Mutational analysis of a minibinder against UreF

A tryptophan in a surface loop marked the binding site on the urease accessory protein UreF from Pseudomonas entomophila, where several side chains of a 63-residue helical minibinder gathered around it. All structures, and every verdict on whether binding rose, fell or held, were computed rather than measured.

Target sequence: MNTDLALLRLLQLASPGLPVGGFTYSQGLEWAVEAGWVRSVAGFAAWQREQLHDTLGYLDWPVLARLYRACQADDAEVFAYWSRFLLANRETSELRLEETQRGSALARLLDGWQLGQDPAWRNGLELSQLGGMAWLGAHWAIPLRDLALGHGFAWLEGAVMAGVKLVPFGQQAAQTLLRDLGEELPAVLDHALVLDDEQLGGGLPLLAIASSRHETQYTRLFRS

Starting binder: MKSIEEILKEMFEDYIEALENGELSEDVLYKILDKYAKKVDDEEFALLFKLYKYVFREWNRLN

Backbone model:
């Protein structure tokens, strides 16, 4: 595969012109602003930085890597599993709907290119945008690290542009946020790519804490 | 005035209580987040949102 062509394909996938509705919605920003929880540039920056570490770093990027590897292994069942895993970890029905809408839009683009037509892959491709990103990334031989960084920057840019409109704040602040938060992306990706399956979702070991205090109650509740 | 650490601990304890009472749901996850969001500034809110997401993900993993 020509490395220049892989780069051009990545630029297309990360472009705001991609017709998926894709990165113009930040996960929950409209909700947070409407609720009064995010009210300033400083509040937005703190909120977005936590999304970068907790969602991109502990969920979306680790899942993207698993989807990409499933494509390389020609394993549609593993691809569908991780697509469902991603969707199940969106906190609200609105976020889950947004995810499937972006997934379906990208799957329609693939269909128009007569790519990914095997029915075995369609269940996964329609569940999230990450599926189509991973599938095309593998198909076009875009290195996983490049694909992830392109995805992460497009995601960050979309969120910051939503912040300009919703919080609001100006374009100088937006460019400064993109520069500063963008600088964190490589290190967060390094960590994301080495996470074990049980580390996805990140953070507090709630099961361990719950087990130490009320094991029987938790076991009954979650075994049914 | 409570520290952010004390607020996060109280918020976590509310989530554990809801779980123990069989009451945890998407609505309860939101209501507890909203309860504590009123006690912090919007820079500190990011930490509450982090806890909310982690509780959701762990609860979902157990279901």

Initially, binder helix 2 covered target W31 and W37, while helix 3 ran past target W47, E50 and D54 toward E91. Each variant was built on and compared with the current lead, the best design up to that point.

A37->M was predicted to bind worse than the starting design. The alanine in helix 2 had rested against target W37, and with methionine no reliable complex emerged, suggesting little room beside the indole ring. The mutation was dropped.

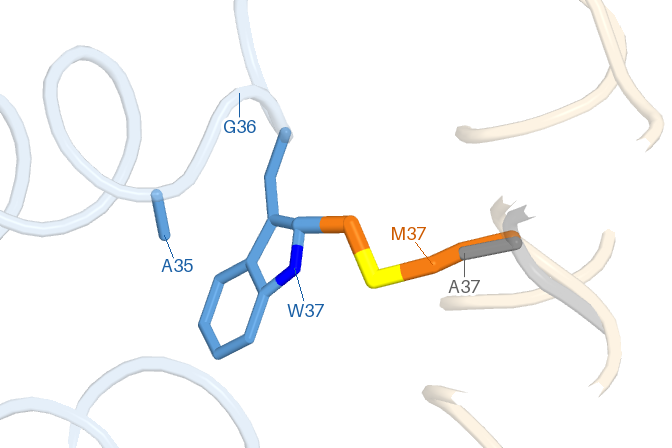
A37->M near target A35, G36 and W37, with the old binder laid onto the new pose (old side chain gray, new orange, target blue). Only one of the repeated predictions is pictured each time, with dashes for its possible hydrogen bonds; only those that persist from model to model count as bonds in the text.

For V55->A, the computed consequence was a gain in binding. This helix 3 valine had made no lasting contact, and alanine only grazed target L206. Binder F12 gained target H214 and Y218, although binder D34 lost its hydrogen bond to target W37, so the benefit may have been indirect. This variant became the current lead.

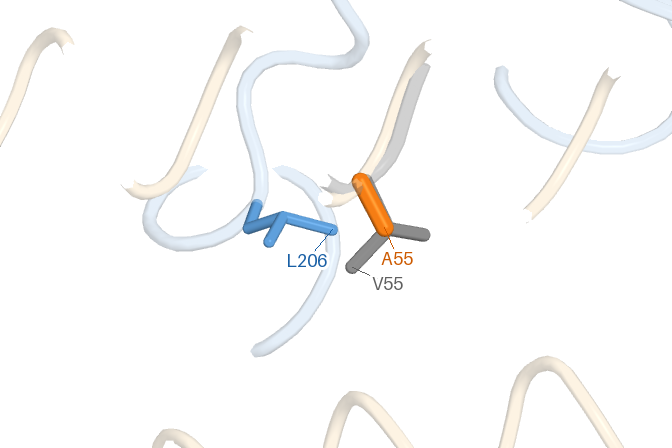
V55->A beside target L206.

Against the current lead, L8->M/Y54->N/E58->F lost on predicted affinity and was discarded. Binder L8 had touched target Y218 and F222, while binder Y54 and E58 had hydrogen-bonded to target D54 and the L206 backbone, respectively. Phenylalanine could not supply the latter bond, but without a dependable pose the cause remained unresolved.

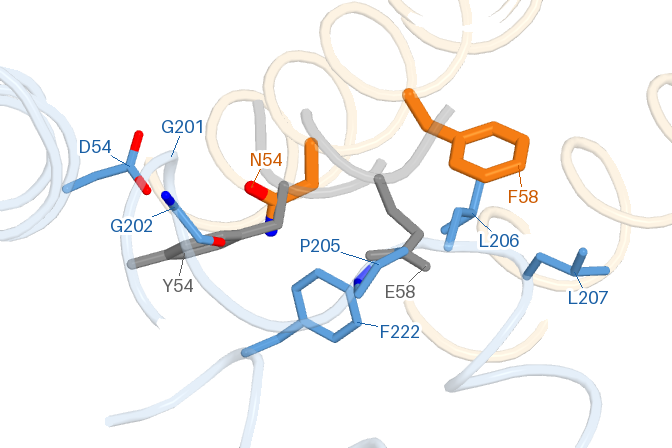
Y54->N/E58->F near target D54, G202 and L206.

In silico, I7->V/F56->L/E58->T looked like a downgrade and was set aside. Binder position 7 made no stable contact either way. On helix 3, leucine kept target E91 but traded N89 and R90 for T92. Threonine still touched target L206 but lost the backbone hydrogen bond, perhaps for lack of reach, and the binder shifted.

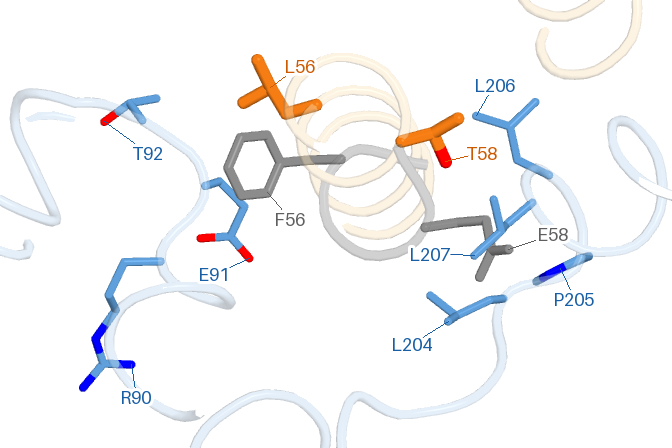
F56->L/E58->T near target E91, T92 and L206.

With D42->E/K50->R, modelled binding appeared greatly enhanced. Glutamate, in the loop before helix 3, preserved the hydrogen bonds to target R39 and S40. Lysine had lain against target D54 and F222; in the shifted pose, arginine formed a salt bridge with target E50, and binder K53 gained one with target D54. Better charge pairing was a plausible explanation, though neither mutation was tested alone. Both were carried forward.

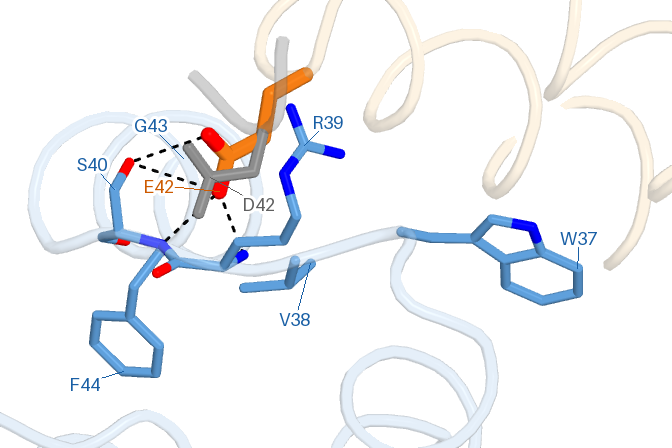
D42->E near target R39, S40 and G43.

L8->Y/L47->K/F56->L was probably indistinguishable from the current lead in predicted binding and was not adopted. Tyrosine and lysine, replacing leucines near target L206, both hydrogen-bonded to the target F222 backbone, and lysine paired with target E50. However, binder position 56 lost target T92, and binder Y30, L33 and D34 left target W37, possibly cancelling those gains.

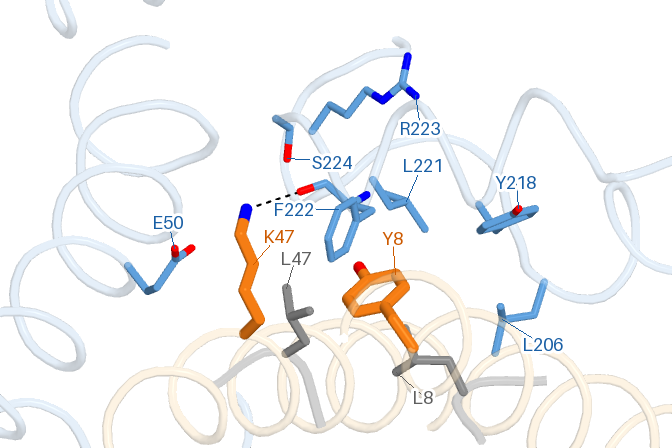
L8->Y/L47->K near target E50, L221 and F222.

A46->M/R50->N/F56->N was predicted to be far worse, gave no trustworthy pose and was rejected. Binder A46 had nestled against target A46 and E50, where methionine may have been too bulky. The asparagines removed both the charge that paired with target E50 and the ring that covered target E91 and T92.

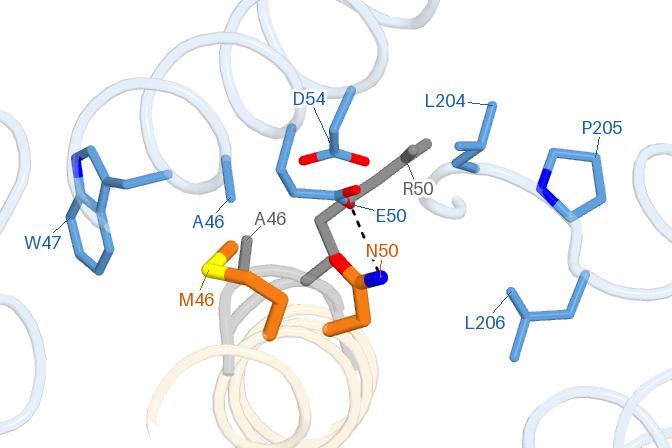
A46->M/R50->N near target W47, E50 and D54.

The computed result of F12->E/E42->D/Y54->S was a gain in binding. On helix 1, phenylalanine had leaned on target L207; glutamate hydrogen-bonded to that residue's backbone and also contacted target L206 and A210. The restored aspartate retained the bonds to target R39 and S40, while serine only brushed target G202, G203 and L207, where tyrosine had packed. The new polar contact may have helped, but the pose moved and no mutation was isolated. This variant became the current lead.

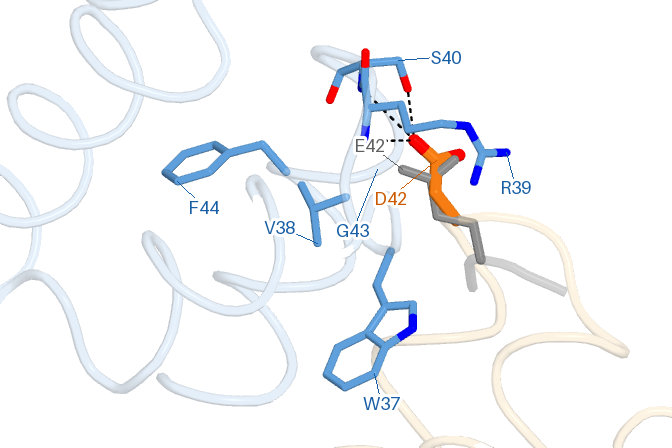
E42->D near target R39, S40 and G43.

E12->M/S54->R tied on predicted affinity, leaving the current lead in place. Arginine reached further than serine, forming a salt bridge with target D54 and hydrogen bonds to the G201 and G203 backbone. Methionine gave up the bond to target L207, and binder R50 lost its packing against target E50, so the changes may have offset one another.

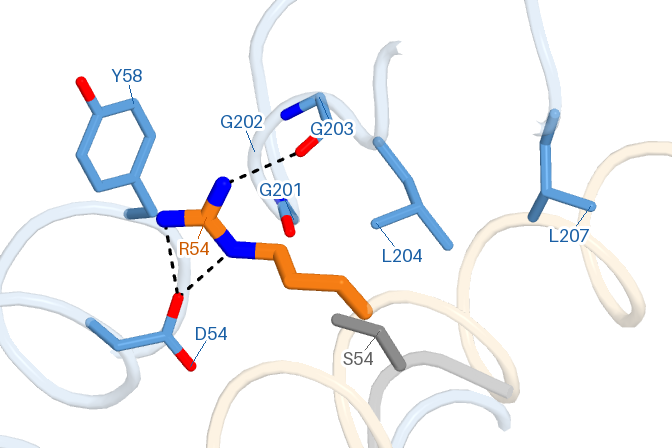
S54->R near target D54, G201 and G203.

When modelled, F45->V looked like a step down and was not kept. This phenylalanine, early in helix 3, had contacted target W37, V38 and W47. Valine retained both tryptophans but missed V38, and the binder shifted, suggesting that this hydrophobic patch needed the larger side chain.

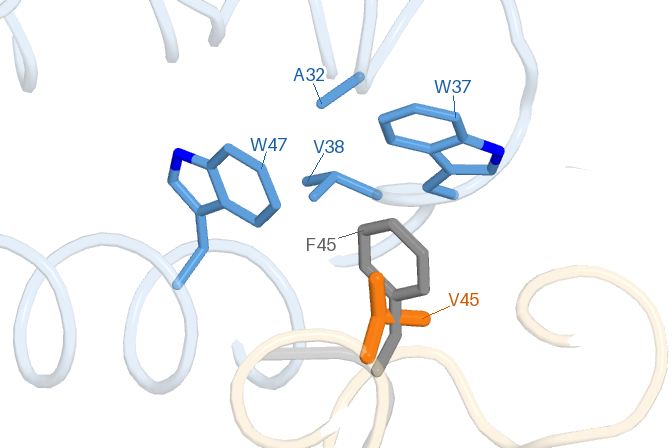
F45->V among target W37, V38 and W47.

In the presence of E12->W/E20->H/Y30->L, predicted binding appeared sharply diminished, and no credible complex formed. Binder E20 had lacked a steady partner, but E12 had bonded to the target L207 backbone and binder Y30 had lain against target W31 and W37. Losing either interaction could have mattered. The variant was discarded.

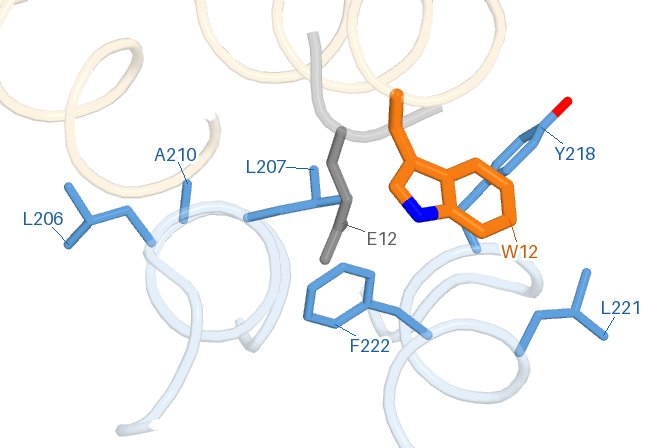
E12->W near target L206, L207 and A210.

E43->I/L47->N/N60->W, all on helix 3, was expected to bind much more loosely and was dropped. Isoleucine kept target A42, whereas asparagine scarcely maintained leucine's contact with target E50. Tryptophan exchanged a hydrogen bond to the target E91 backbone for contacts with A88 and R220. Binder Y30 and F49 both came away from target W31, a loss that may have outweighed the new contacts.

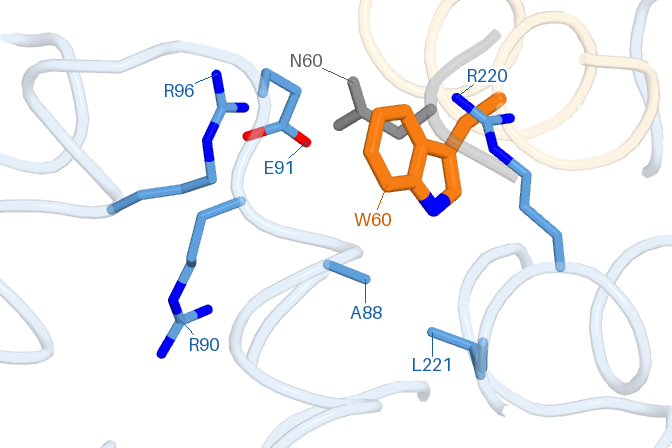
N60->W near target A88, E91 and R220.

K9->G was computed to be far worse and was rejected. Lysine had only skimmed target L206, as glycine did L221, so these contacts explained little. Glycine may have destabilized helix 1; in the shifted pose, binder E12 lost its bond to target L207 and binder Y30 lost target W31.

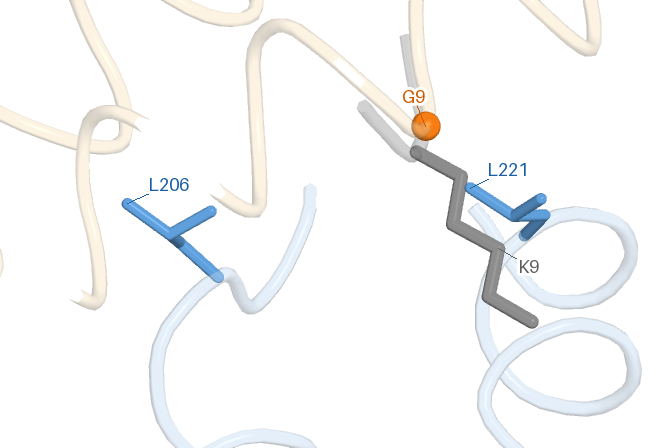
K9->G near target L206 and L221.

For D41->Q/F56->Y/L62->Y, the predicted consequence was a large loss of binding. Binder Y56 added hydrogen bonds to target A88, R90 and R96, and previously unengaged position 62 reached target S211. However, binder position 41 lost its slight contact with target R39, and neighboring D42 lost its bonds to the target R39 and S40 backbone. The additions apparently could not compensate, and the current lead stood.

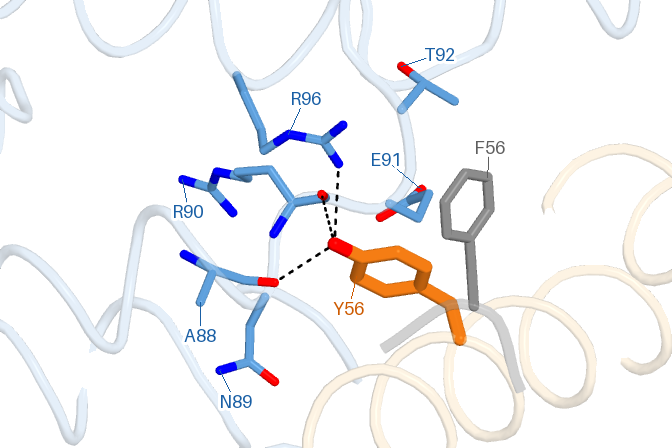
F56->Y near target A88, R90 and R96.

Against the current lead, L33->F/D42->T/L62->Y lost heavily on predicted affinity and adopted a different pose. Binder position 33 left target W31 and W37 for glancing contact with Y81 and F85. Threonine bonded to target R84 instead of R39 and S40, and binder position 62 stayed unengaged. Crowding at the tryptophans or loss of the aspartate may have dislodged the binder.

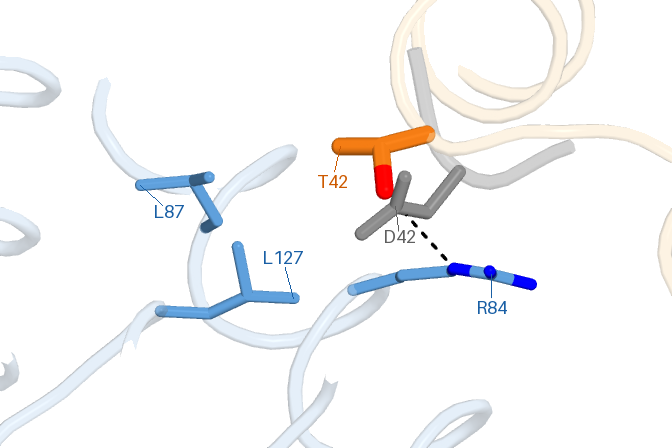
D42->T near target R84, L87 and L127, with the old binder laid onto the new pose.

The best design carried F12->E/K50->R/Y54->S/V55->A. It had a confidently modelled interface and was predicted to bind far better than the start.

Final binder: MKSIEEILKEMEEDYIEALENGELSEDVLYKILDKYAKKVDDEEFALLFRLYKSAFREWNRLN

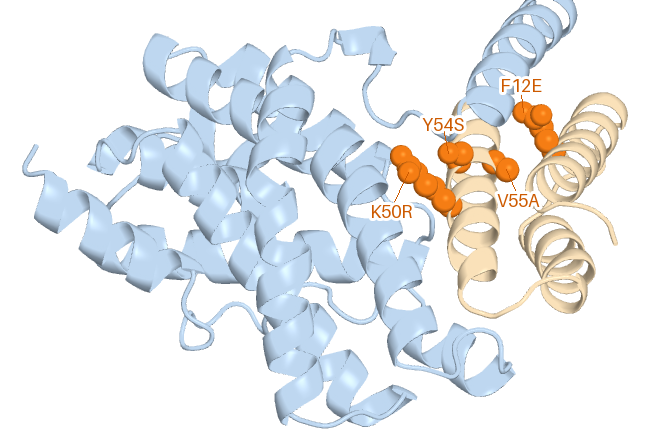
The final complex, with the target pale blue, the binder pale orange and side chains differing from the start as orange spheres.

Overall, the predictions favored hydrophobic cover for target W31, W37 and W47, supplied by binder aromatics at 30, 45 and 49, leucine at 33 and a small residue at 37. They also favored designs with an acidic residue at 42 to accept hydrogen bonds from target R39 and S40, and with binder R50, K53 and R57 facing target E50, D54 and E91. Alanine was preferred to valine at binder position 55, while support for E12 and S54, as for R50, came only from combined mutations. They disfavored methionine at 37, valine at 45, glycine at 9 within helix 1, and new peripheral contacts gained at the expense of the target's tryptophans or its R39 and S40 loop.